Mutating a nanobody against an Actinomycetospora ester cyclase

The nanobody covered a largely hydrophobic surface of an Actinomycetospora ester cyclase, made up of helices, strands, loops and the C-terminal tail. All structures and binding effects here came from computation rather than measurement.

Target sequence: MTIRDDIEKGTALYNKGDVDGFCSYYGPETVLTTPDGRFEGLQNIRPYVQSLYDAFPSGGVSVGRYRENGDLYFGEFTVQGVNTGPLAMPDGSQLPATHRSVEVAAVEVARAENGRIVEHRMVWDNMAFLSQLGLVPES

Starting nanobody: EVQLVESGGGLVQAGGSLGLSCSASGLTLRYYIVGWYRQAPGKQREFVARIINSDNINYADTVKGRFTISRDNAKNTVYLQMNSLKPEDTAVYYCSSGRLFGPSYWGQGTLVTVSS

Backbone model:
């Protein structure tokens, strides 16, 4: 078993809308960090991941080049899709779908312990993502 | 550490005006969605106003035409100008901030009392 195998399988499950399957590669206290925030524990990660799929129900994640050494994984991925579902707002409400296309290139770092990913950091140009949706806060 | 601090609350007569401020430390509000919410005694907290950018500003129906949200990026502050105040506007007003898909941050609230 490798971290790359888990990333590939989890990505495939996410793309099918199986958020529980994707999250099964995490431990109960995993920390996921993305440009959207820091999510500590499965109880916070799962709703966040679900909200991403709800907004982009085709999934659209493609993994790319990677390097793995010991318990650390570094990789590239892209997200490509159309926003056809509701957008989760920080206040718990939703914005209607924009029906706009996004394409975002990202990098990720994952660290595993005892067969589970315990730290996962994703980085992408969030201003470009928001600009493609027409939702840049500072405009 | 992220802190949002509301100010400007107080006692005002019906028909009057009051301006609220939300100042932030630990984050740059220009990159965040900022909203105002209020909670009257014995009631659920309700949405008042939200600003994403100049093209995406929303108000609750009960305050449209009377309240205006605005942002001053140089001061890292968001404002709520409240005009034509009614006794029904009496509440603790809260500032909230976050990013799309992200968690929210909340202030401690500022009390607005509108006397008849």
């Amino acid at each position: 078993m490798t971290i790359r195998d888990d990333i590939e399988k989890g990505t495939a499950l996410y793309n099918k809308g199986d958020v529980d399957g994707f999250c099964s590669y995490y431990g109960p206290e995993t920390v996921l960090t993305t440009p959207d925030g820091r999510f500590e524990g499965l109880q916070n990660i799962r709703p966040y991941v679900q909200s991403l799929y709800d907004a982009f129900p085709s999934g659209g994640v493609s993994v790319g080049r990677y390097r793995e050494n010991g318990d650390l994984y570094f990789g590239e991925f892209t997200v490509q899709g159309v926003n056809t579902g509701p957008l989760a707002m920080p206040d718990g409400s939703q914005l209607p779908a924009t029906h706009r296309s996004v394409e975002v290139a990202a990098v990720e770092v994952a660290r595993a312990e005892n067969g589970r990913i315990v730290e996962h950091r994703m980085v992408w140009d969030n201003m470009a993502f928001l600009s493609q949706l027409g939702l840049v806060p500072e405009s | 550490e992220v802190q949002l601090v509301e100010s400007g609350g107080g006692l005002v007569q019906a028909g009057g005006s009051l301006g609220l401020s939300c100042s932030a430390s630990g984050l740059t509000l220009r990159y965040y969605i900022v909203g105002w919410y209020r909670q009257a005694p014995g009631k659920q907290r309700e949405f008042v106003a939200r600003i994403i950018n100049s093209d995406n500003i929303n108000y609750a129906d009960t305050v449209k035409g009377r309240f205006t949200i605005s942002r001053d990026n140089a001061k890292n502050t968001v404002y709520l100008q409240m005009n034509s105040l009614k006794p029904e506007d009496t509440a603790v007003y809260y500032c909230s901030s976050g990013r799309l898909f992200g968690p929210s941050y909340w202030g401690q609230g500022t009390l607005v009392t509108v006397s008849s």

Numbering ran sequentially along each chain, not by an antibody scheme. Every mutation was in the nanobody and was made on the current lead, initially the starting sequence.

1. The first design had phenylalanine in place of Leu100 and alanine in place of Ser104, both in CDR3. Leu100 had touched the target's Leu87, and Ser104 had hydrogen-bonded to its Pro90 backbone. The pair was predicted to strengthen binding and became the current lead. Phe100 also reached the target's Met89, Leu95, Leu130 and Leu135, and filling this hydrophobic patch probably outweighed the lost bond.

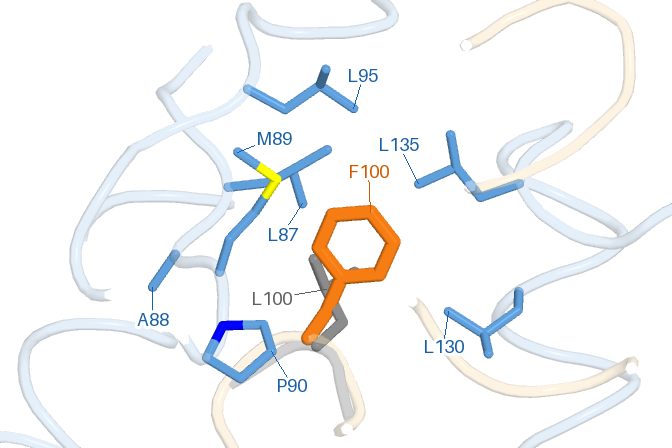
Phenylalanine in place of Leu100 near the target's Leu87, Met89 and Leu135, with the old side chain gray, the new one orange and target residues blue. In every panel, a dashed line is a polar contact in that particular model; only those that persist from model to model count as bonds in the text.

2. Arginine went in place of Gly98 and serine in place of Gly102, CDR3 residues that had grazed the target's Pro90. Predicted binding weakened. The nanobody shifted and neither side chain found a firm contact, suggesting that the loop needed glycine's smallness or flexibility.

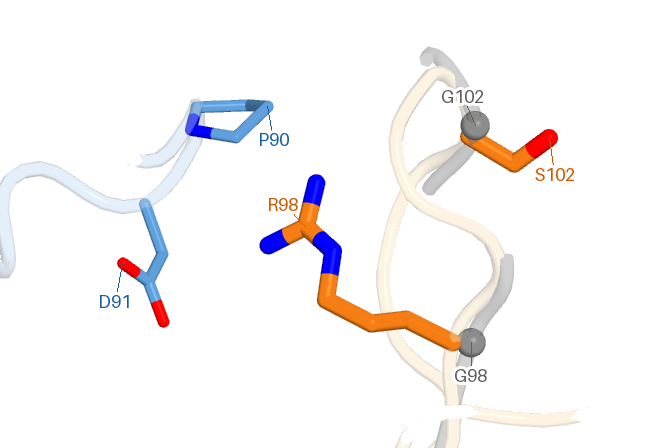
Arg98 and Ser102 with the target's Pro90 and Asp91, the old binder laid onto the new pose.

3. CDR3 received glycine in place of Phe100, asparagine in place of Phe101 and isoleucine in place of Pro103. Phe100 had covered the hydrophobic patch, Phe101 had sat in a pocket including the target's Tyr48, Leu52 and Phe129, and Pro103 had made only glancing contact. This was predicted to weaken binding greatly. No reliable complex emerged, plausibly because both aromatic rings were gone.

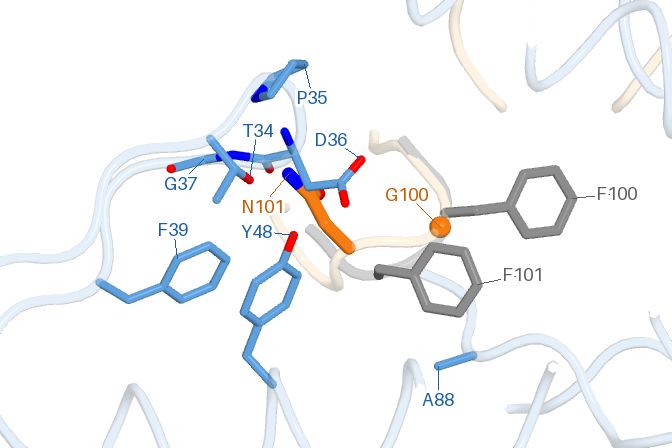
Asn101 and Gly100 near the target's Asp36, Tyr48 and Ala88, laid onto the earlier pose.

4. Next came leucine in place of Tyr31, lysine in place of Phe100 and leucine in place of Phe101. Tyr31, in CDR1, had rested on the target's Met127, and the phenylalanines had occupied patch and pocket. Modelled binding weakened sharply. In a shifted pose, Leu101 lay against the target's Pro35 and Asp36, and Lys100 kept only its Leu130. A charge probably suited that oily patch poorly.

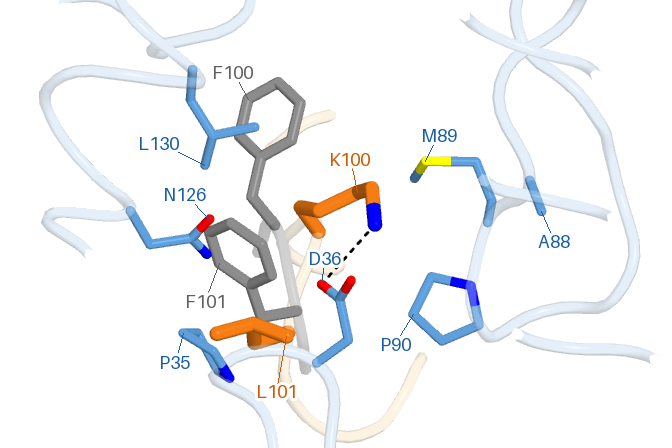
Leu101 and Lys100 near the target's Pro35, Asp36 and Leu130, the old binder laid onto the new pose.

5. This design put asparagine in place of Arg30, isoleucine in place of the pocket-filling Phe101, and alanine in place of both Gly98 and Gly102. Arg30 had brushed the target's tail, and the glycines its Pro90. Binding was predicted to weaken severely, with no dependable pose. Losing the ring was a likely cause, though the glycines may also have mattered.

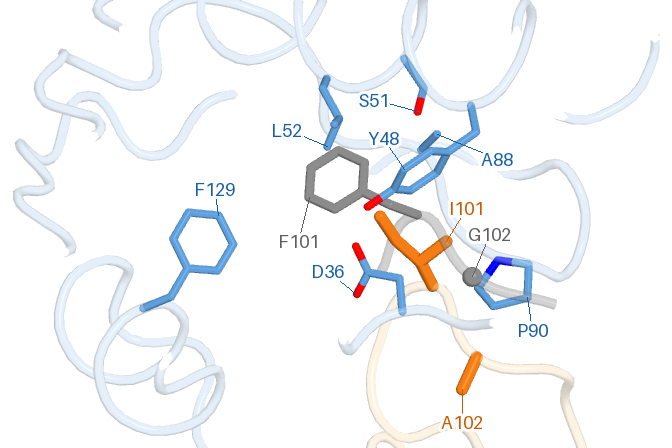
Ile101 and Ala102 with the target's Tyr48, Leu52, Pro90 and Phe129.

6. Phenylalanine in place of Tyr31 accompanied threonine in place of Ile33, aspartate in place of Gly98 and isoleucine in place of Phe101. These sites had touched, respectively, the target's Met127, its Met89 and Pro90, the edge of Pro90, and the pocket. The prediction was for much weaker binding, and the placement was uncertain. Branched isoleucine may have been a poor substitute for a flat ring.

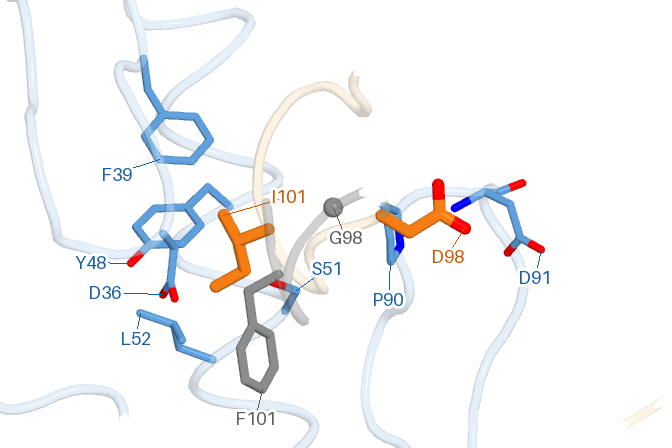
Ile101 and Asp98 near the target's Tyr48, Leu52 and Asp91, laid onto the earlier pose.

7. CDR2 took proline in place of Asn53 and asparagine in place of Ser54, and CDR3 glutamine in place of Arg99. Asn53 and Arg99 had hydrogen-bonded to the target's backbone at Gly134 and Pro35, respectively, while Ser54 had no lasting contact. The trio was predicted to strengthen binding greatly and became the current lead. Pro53 lay against the target's Val136, and Asn54 bonded to its Gly134 and Leu135 backbone. Gln99 gave up the Pro35 bond. A better grip on the tail seemed the likely gain, although no mutation was tested alone.

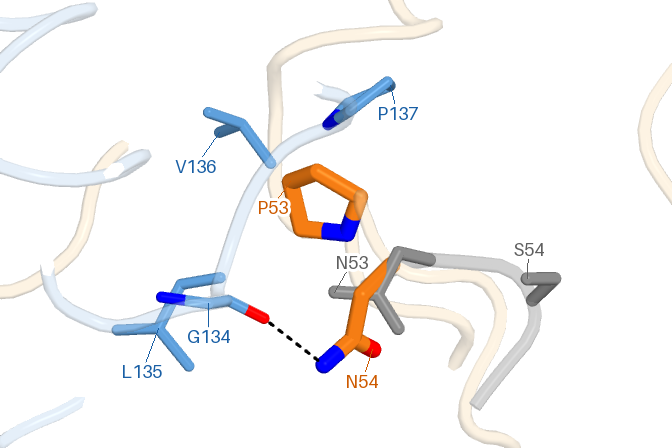
Pro53 and Asn54 beside the target's tail from Gly134 to Pro137.

8. The next design carried asparagine in place of Ile33, and tyrosine in place of both Pro53 and Ala104. Ile33 had touched the target's Met89 and Pro90, Pro53 its Val136, and Ala104 its Pro90. Computed binding weakened drastically, and no trustworthy pose remained. Bulky rings may have crowded the interface while asparagine removed a nonpolar contact.

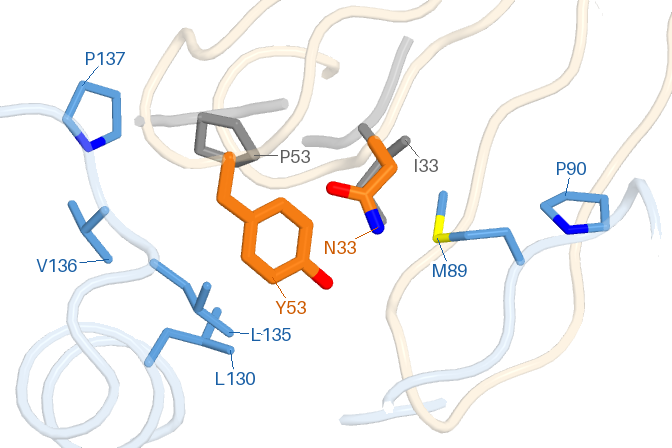
Tyr53 and Asn33 with the target's Met89, Pro90 and Val136.

9. Phenylalanine went in place of Ile52, a CDR2 residue that had skimmed the target's Leu95, and leucine in place of Phe101 in the pocket. The pair was predicted to weaken binding greatly and gave no convincing complex. Leucine was probably too small for the pocket, though crowding by Phe52 could not be excluded.

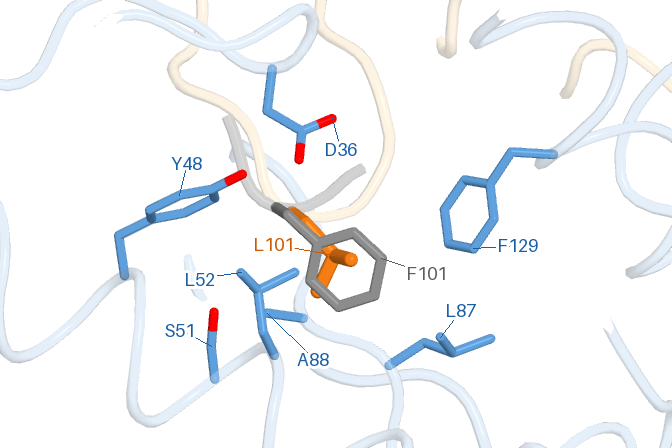
Leucine in place of Phe101 among the target's Tyr48, Leu52 and Phe129.

10. Serine was tried in place of both Pro53 and Asn54, which had held the target's tail, with leucine in place of Gln99, which had lightly touched its Leu130. Predicted binding weakened steeply. Ser53 met the target's Pro137, but the bonds to its Gly134 and Leu135 vanished, pointing to a loosened hold on the tail.

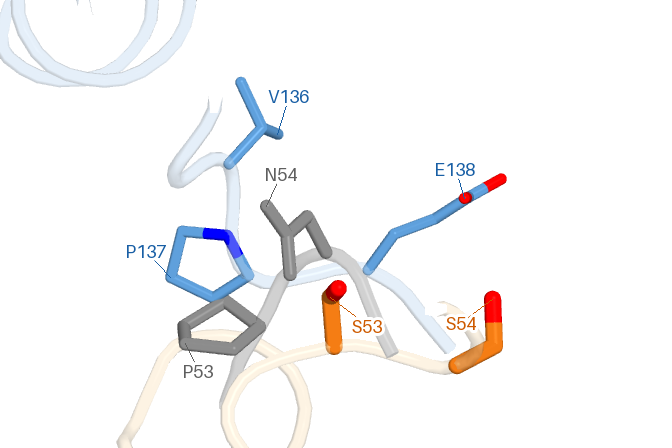
Ser54 and Ser53 near the target's Val136, Pro137 and Glu138, the old binder laid onto the new pose.

11. This design combined tyrosine in place of Pro53, leucine in place of Gly102 and asparagine in place of Pro103. Pro53 had contacted the target's Val136, Pro103 its Phe39, and Gly102 very little. Much weaker binding was predicted, without a settled pose. Tyrosine may have crowded the tail, or the other mutations may have distorted the turn beside Phe101.

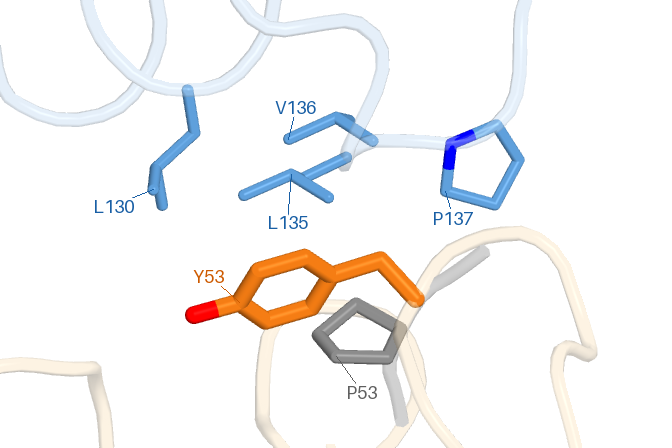
Tyrosine in place of Pro53 near the target's Leu135, Val136 and Pro137.

12. CDR1 received arginine in place of Thr28 and valine in place of Leu29, and CDR2 glycine in place of Asp55 and isoleucine in place of Asn56. None had steadily touched the target. The set was predicted to strengthen binding and became the current lead. The new residues made no lasting contacts either, so contacts did not explain the gain.

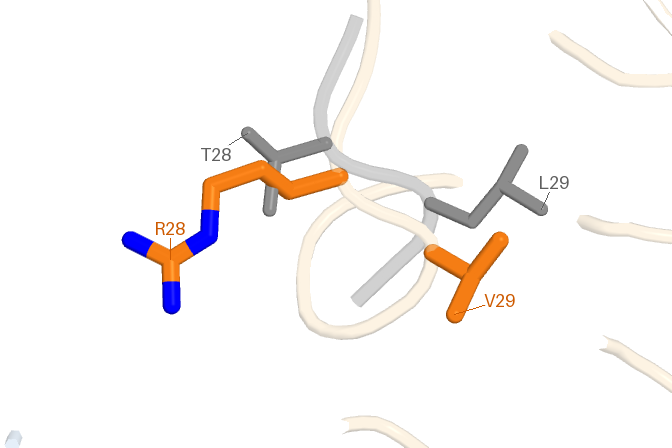
Arg28 and Val29, with no target residue close enough to draw.

13. Methionine went in place of both Tyr31 and Phe100, and isoleucine in place of both Pro103 and Ala104. Tyr31 had touched the target's Met127 and Pro137, Phe100 the hydrophobic patch, and the other two its Pro90, Pro103 only faintly. Binding was expected to weaken greatly. Met100 reached only the target's Leu87 and Leu95, and Phe101 lost its backbone bond to the target's Ala88, suggesting a less well seated CDR3.

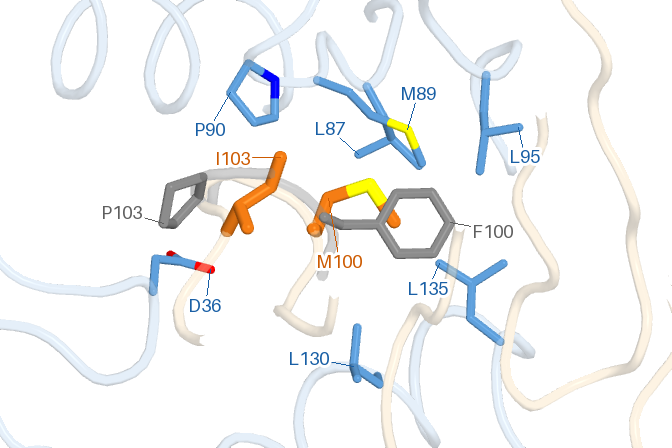
Met100 and Ile103 with the target's Asp36, Leu87, Pro90 and Leu95.

14. The mutations were isoleucine in place of Pro53, asparagine in place of Ile56, lysine in place of Asn58 and arginine in place of Gln99. Pro53 had touched the target's Val136 and Gln99 its Leu130, while the others had no steady partner. The design was predicted to weaken binding. Ile53 kept the Val136 contact and Arg99 bonded to the target's Pro35, but the nanobody's Arg50 lost its salt bridge to the target's Asp91 and its hydrogen bond to Ser93, a plausible cost.

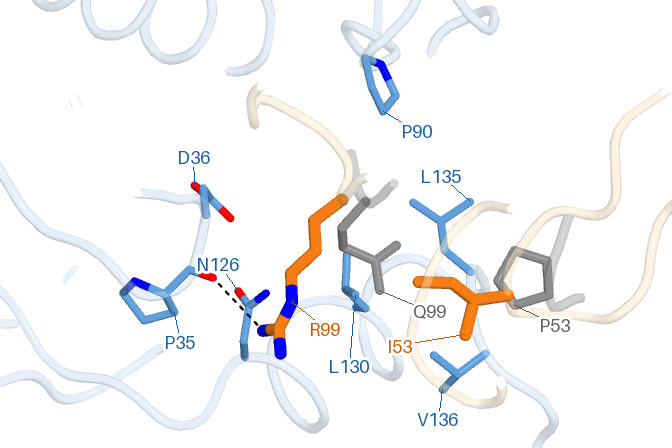
Arg99 and Ile53 near the target's Pro35, Leu130 and Val136.

15. Serine in place of both Pro53 and Asn54 joined arginine in place of Gln99 and leucine in place of Phe100. The first pair had gripped the target's tail, Gln99 its Leu130, and Phe100 the whole patch. Modelled binding weakened markedly. Both serines bonded to the target's Leu135, but the Gly134 bond disappeared and Leu100 reached only its Leu87. Arg99's renewed bond to the target's Pro35 apparently could not compensate.

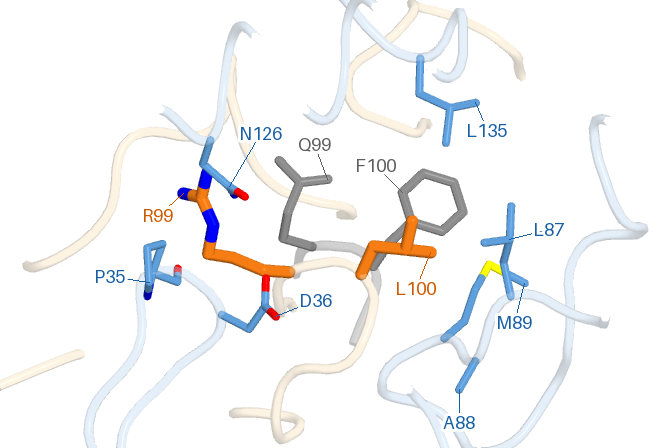
Leu100 and Arg99 with the target's Pro35, Asp36 and Leu87.

16. This design had isoleucine in place of Pro53, serine in place of Asn54, lysine in place of Asn58 and arginine in place of Gln99. Asn58 had no steady contact, while the others had engaged the target's tail and Leu130. Weaker binding was predicted. Ile53 spread onto the target's Leu130 and Leu135, but Ser54 lacked the bond to its Gly134. Arg50 lost its polar partners as in design 14, perhaps disturbed by the positive charge of Lys58.

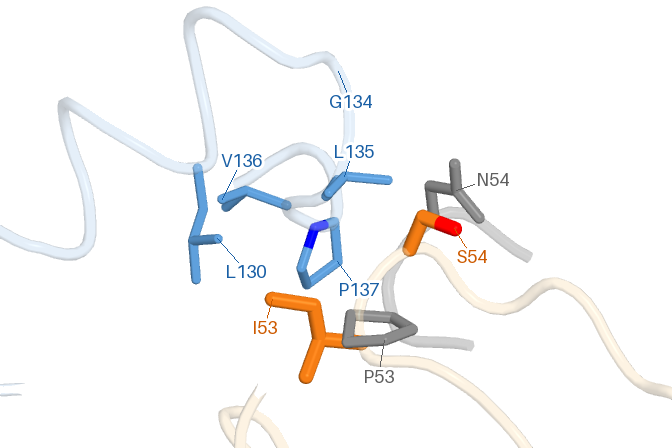
Ser54 and Ile53 beside the target's Gly134, Leu135 and Val136.

17. Glutamate went in place of Arg30, which had leaned on the target's Pro137, and serine in place of Asn54, which had bonded to its Gly134 and Leu135. The pair was predicted to weaken binding. Ser54 kept the Leu135 bond but seemed too short to reach Gly134. Glu30 only brushed Pro137 and may have been repelled by the target's Glu138.

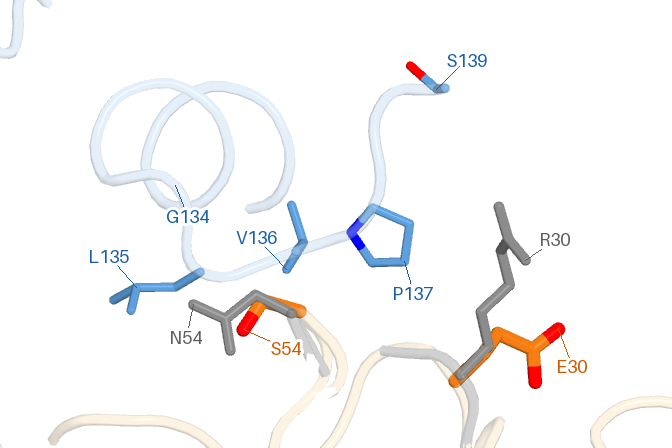
Ser54 and Glu30 along the target's tail, including Gly134, Leu135 and Pro137.

18. Glycine in place of Arg30 was paired with lysine in place of Arg50. Arg30 had touched the target's Pro137, and Arg50, in CDR2, its Met89, Asp91 and Ser93. Predicted binding was essentially unchanged, and the current lead was kept. Lys50 lost the Met89 contact but preserved the salt bridge and hydrogen bond, suggesting that either basic residue served and that Arg30 contributed little.

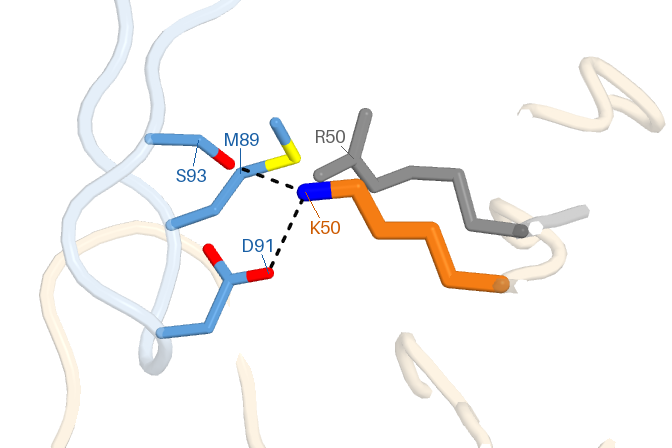
Lysine in place of Arg50 with the target's Met89, Asp91 and Ser93.

Design 12 was the best overall, carrying the mutations of designs 1, 7 and 12. It had a confidently modelled interface and was predicted to bind far more strongly than the starting nanobody.

Final nanobody: EVQLVESGGGLVQAGGSLGLSCSASGLRVRYYIVGWYRQAPGKQREFVARIIPNGIINYADTVKGRFTISRDNAKNTVYLQMNSLKPEDTAVYYCSSGQFFGPAYWGQGTLVTVSS

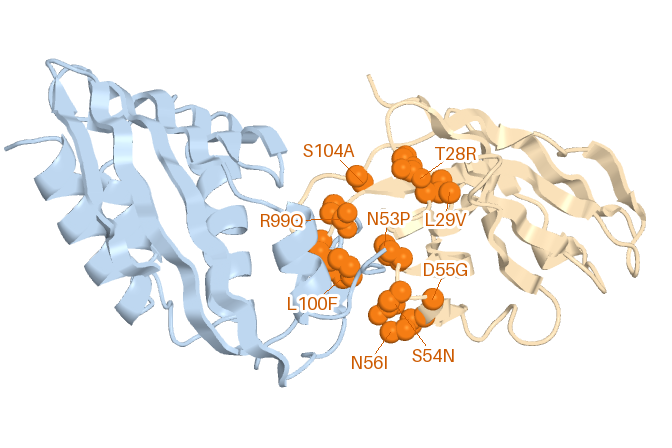
The final complex, with the target pale blue, the binder pale orange and side chains differing from the start as orange spheres.

For this target, the predictions favored two aromatic rings in CDR3: Phe101 in the pocket of the target's Tyr48, Leu52 and Phe129, and Phe100 across its Leu87, Met89, Leu95, Leu130 and Leu135. They favored Pro53 and Asn54 against the target's tail, together with Gln99, and a basic residue at nanobody position 50 facing the target's Asp91. The nanobody's Tyr31, Ile33, Tyr37 and Ala104 completed the interface. The predictions disfavored designs that replaced either ring or the glycines at 98 and 102, or that introduced tyrosine at 53, serine at 54 or lysine at 58. Because mutations always came in groups, each of these preferences remained an inference.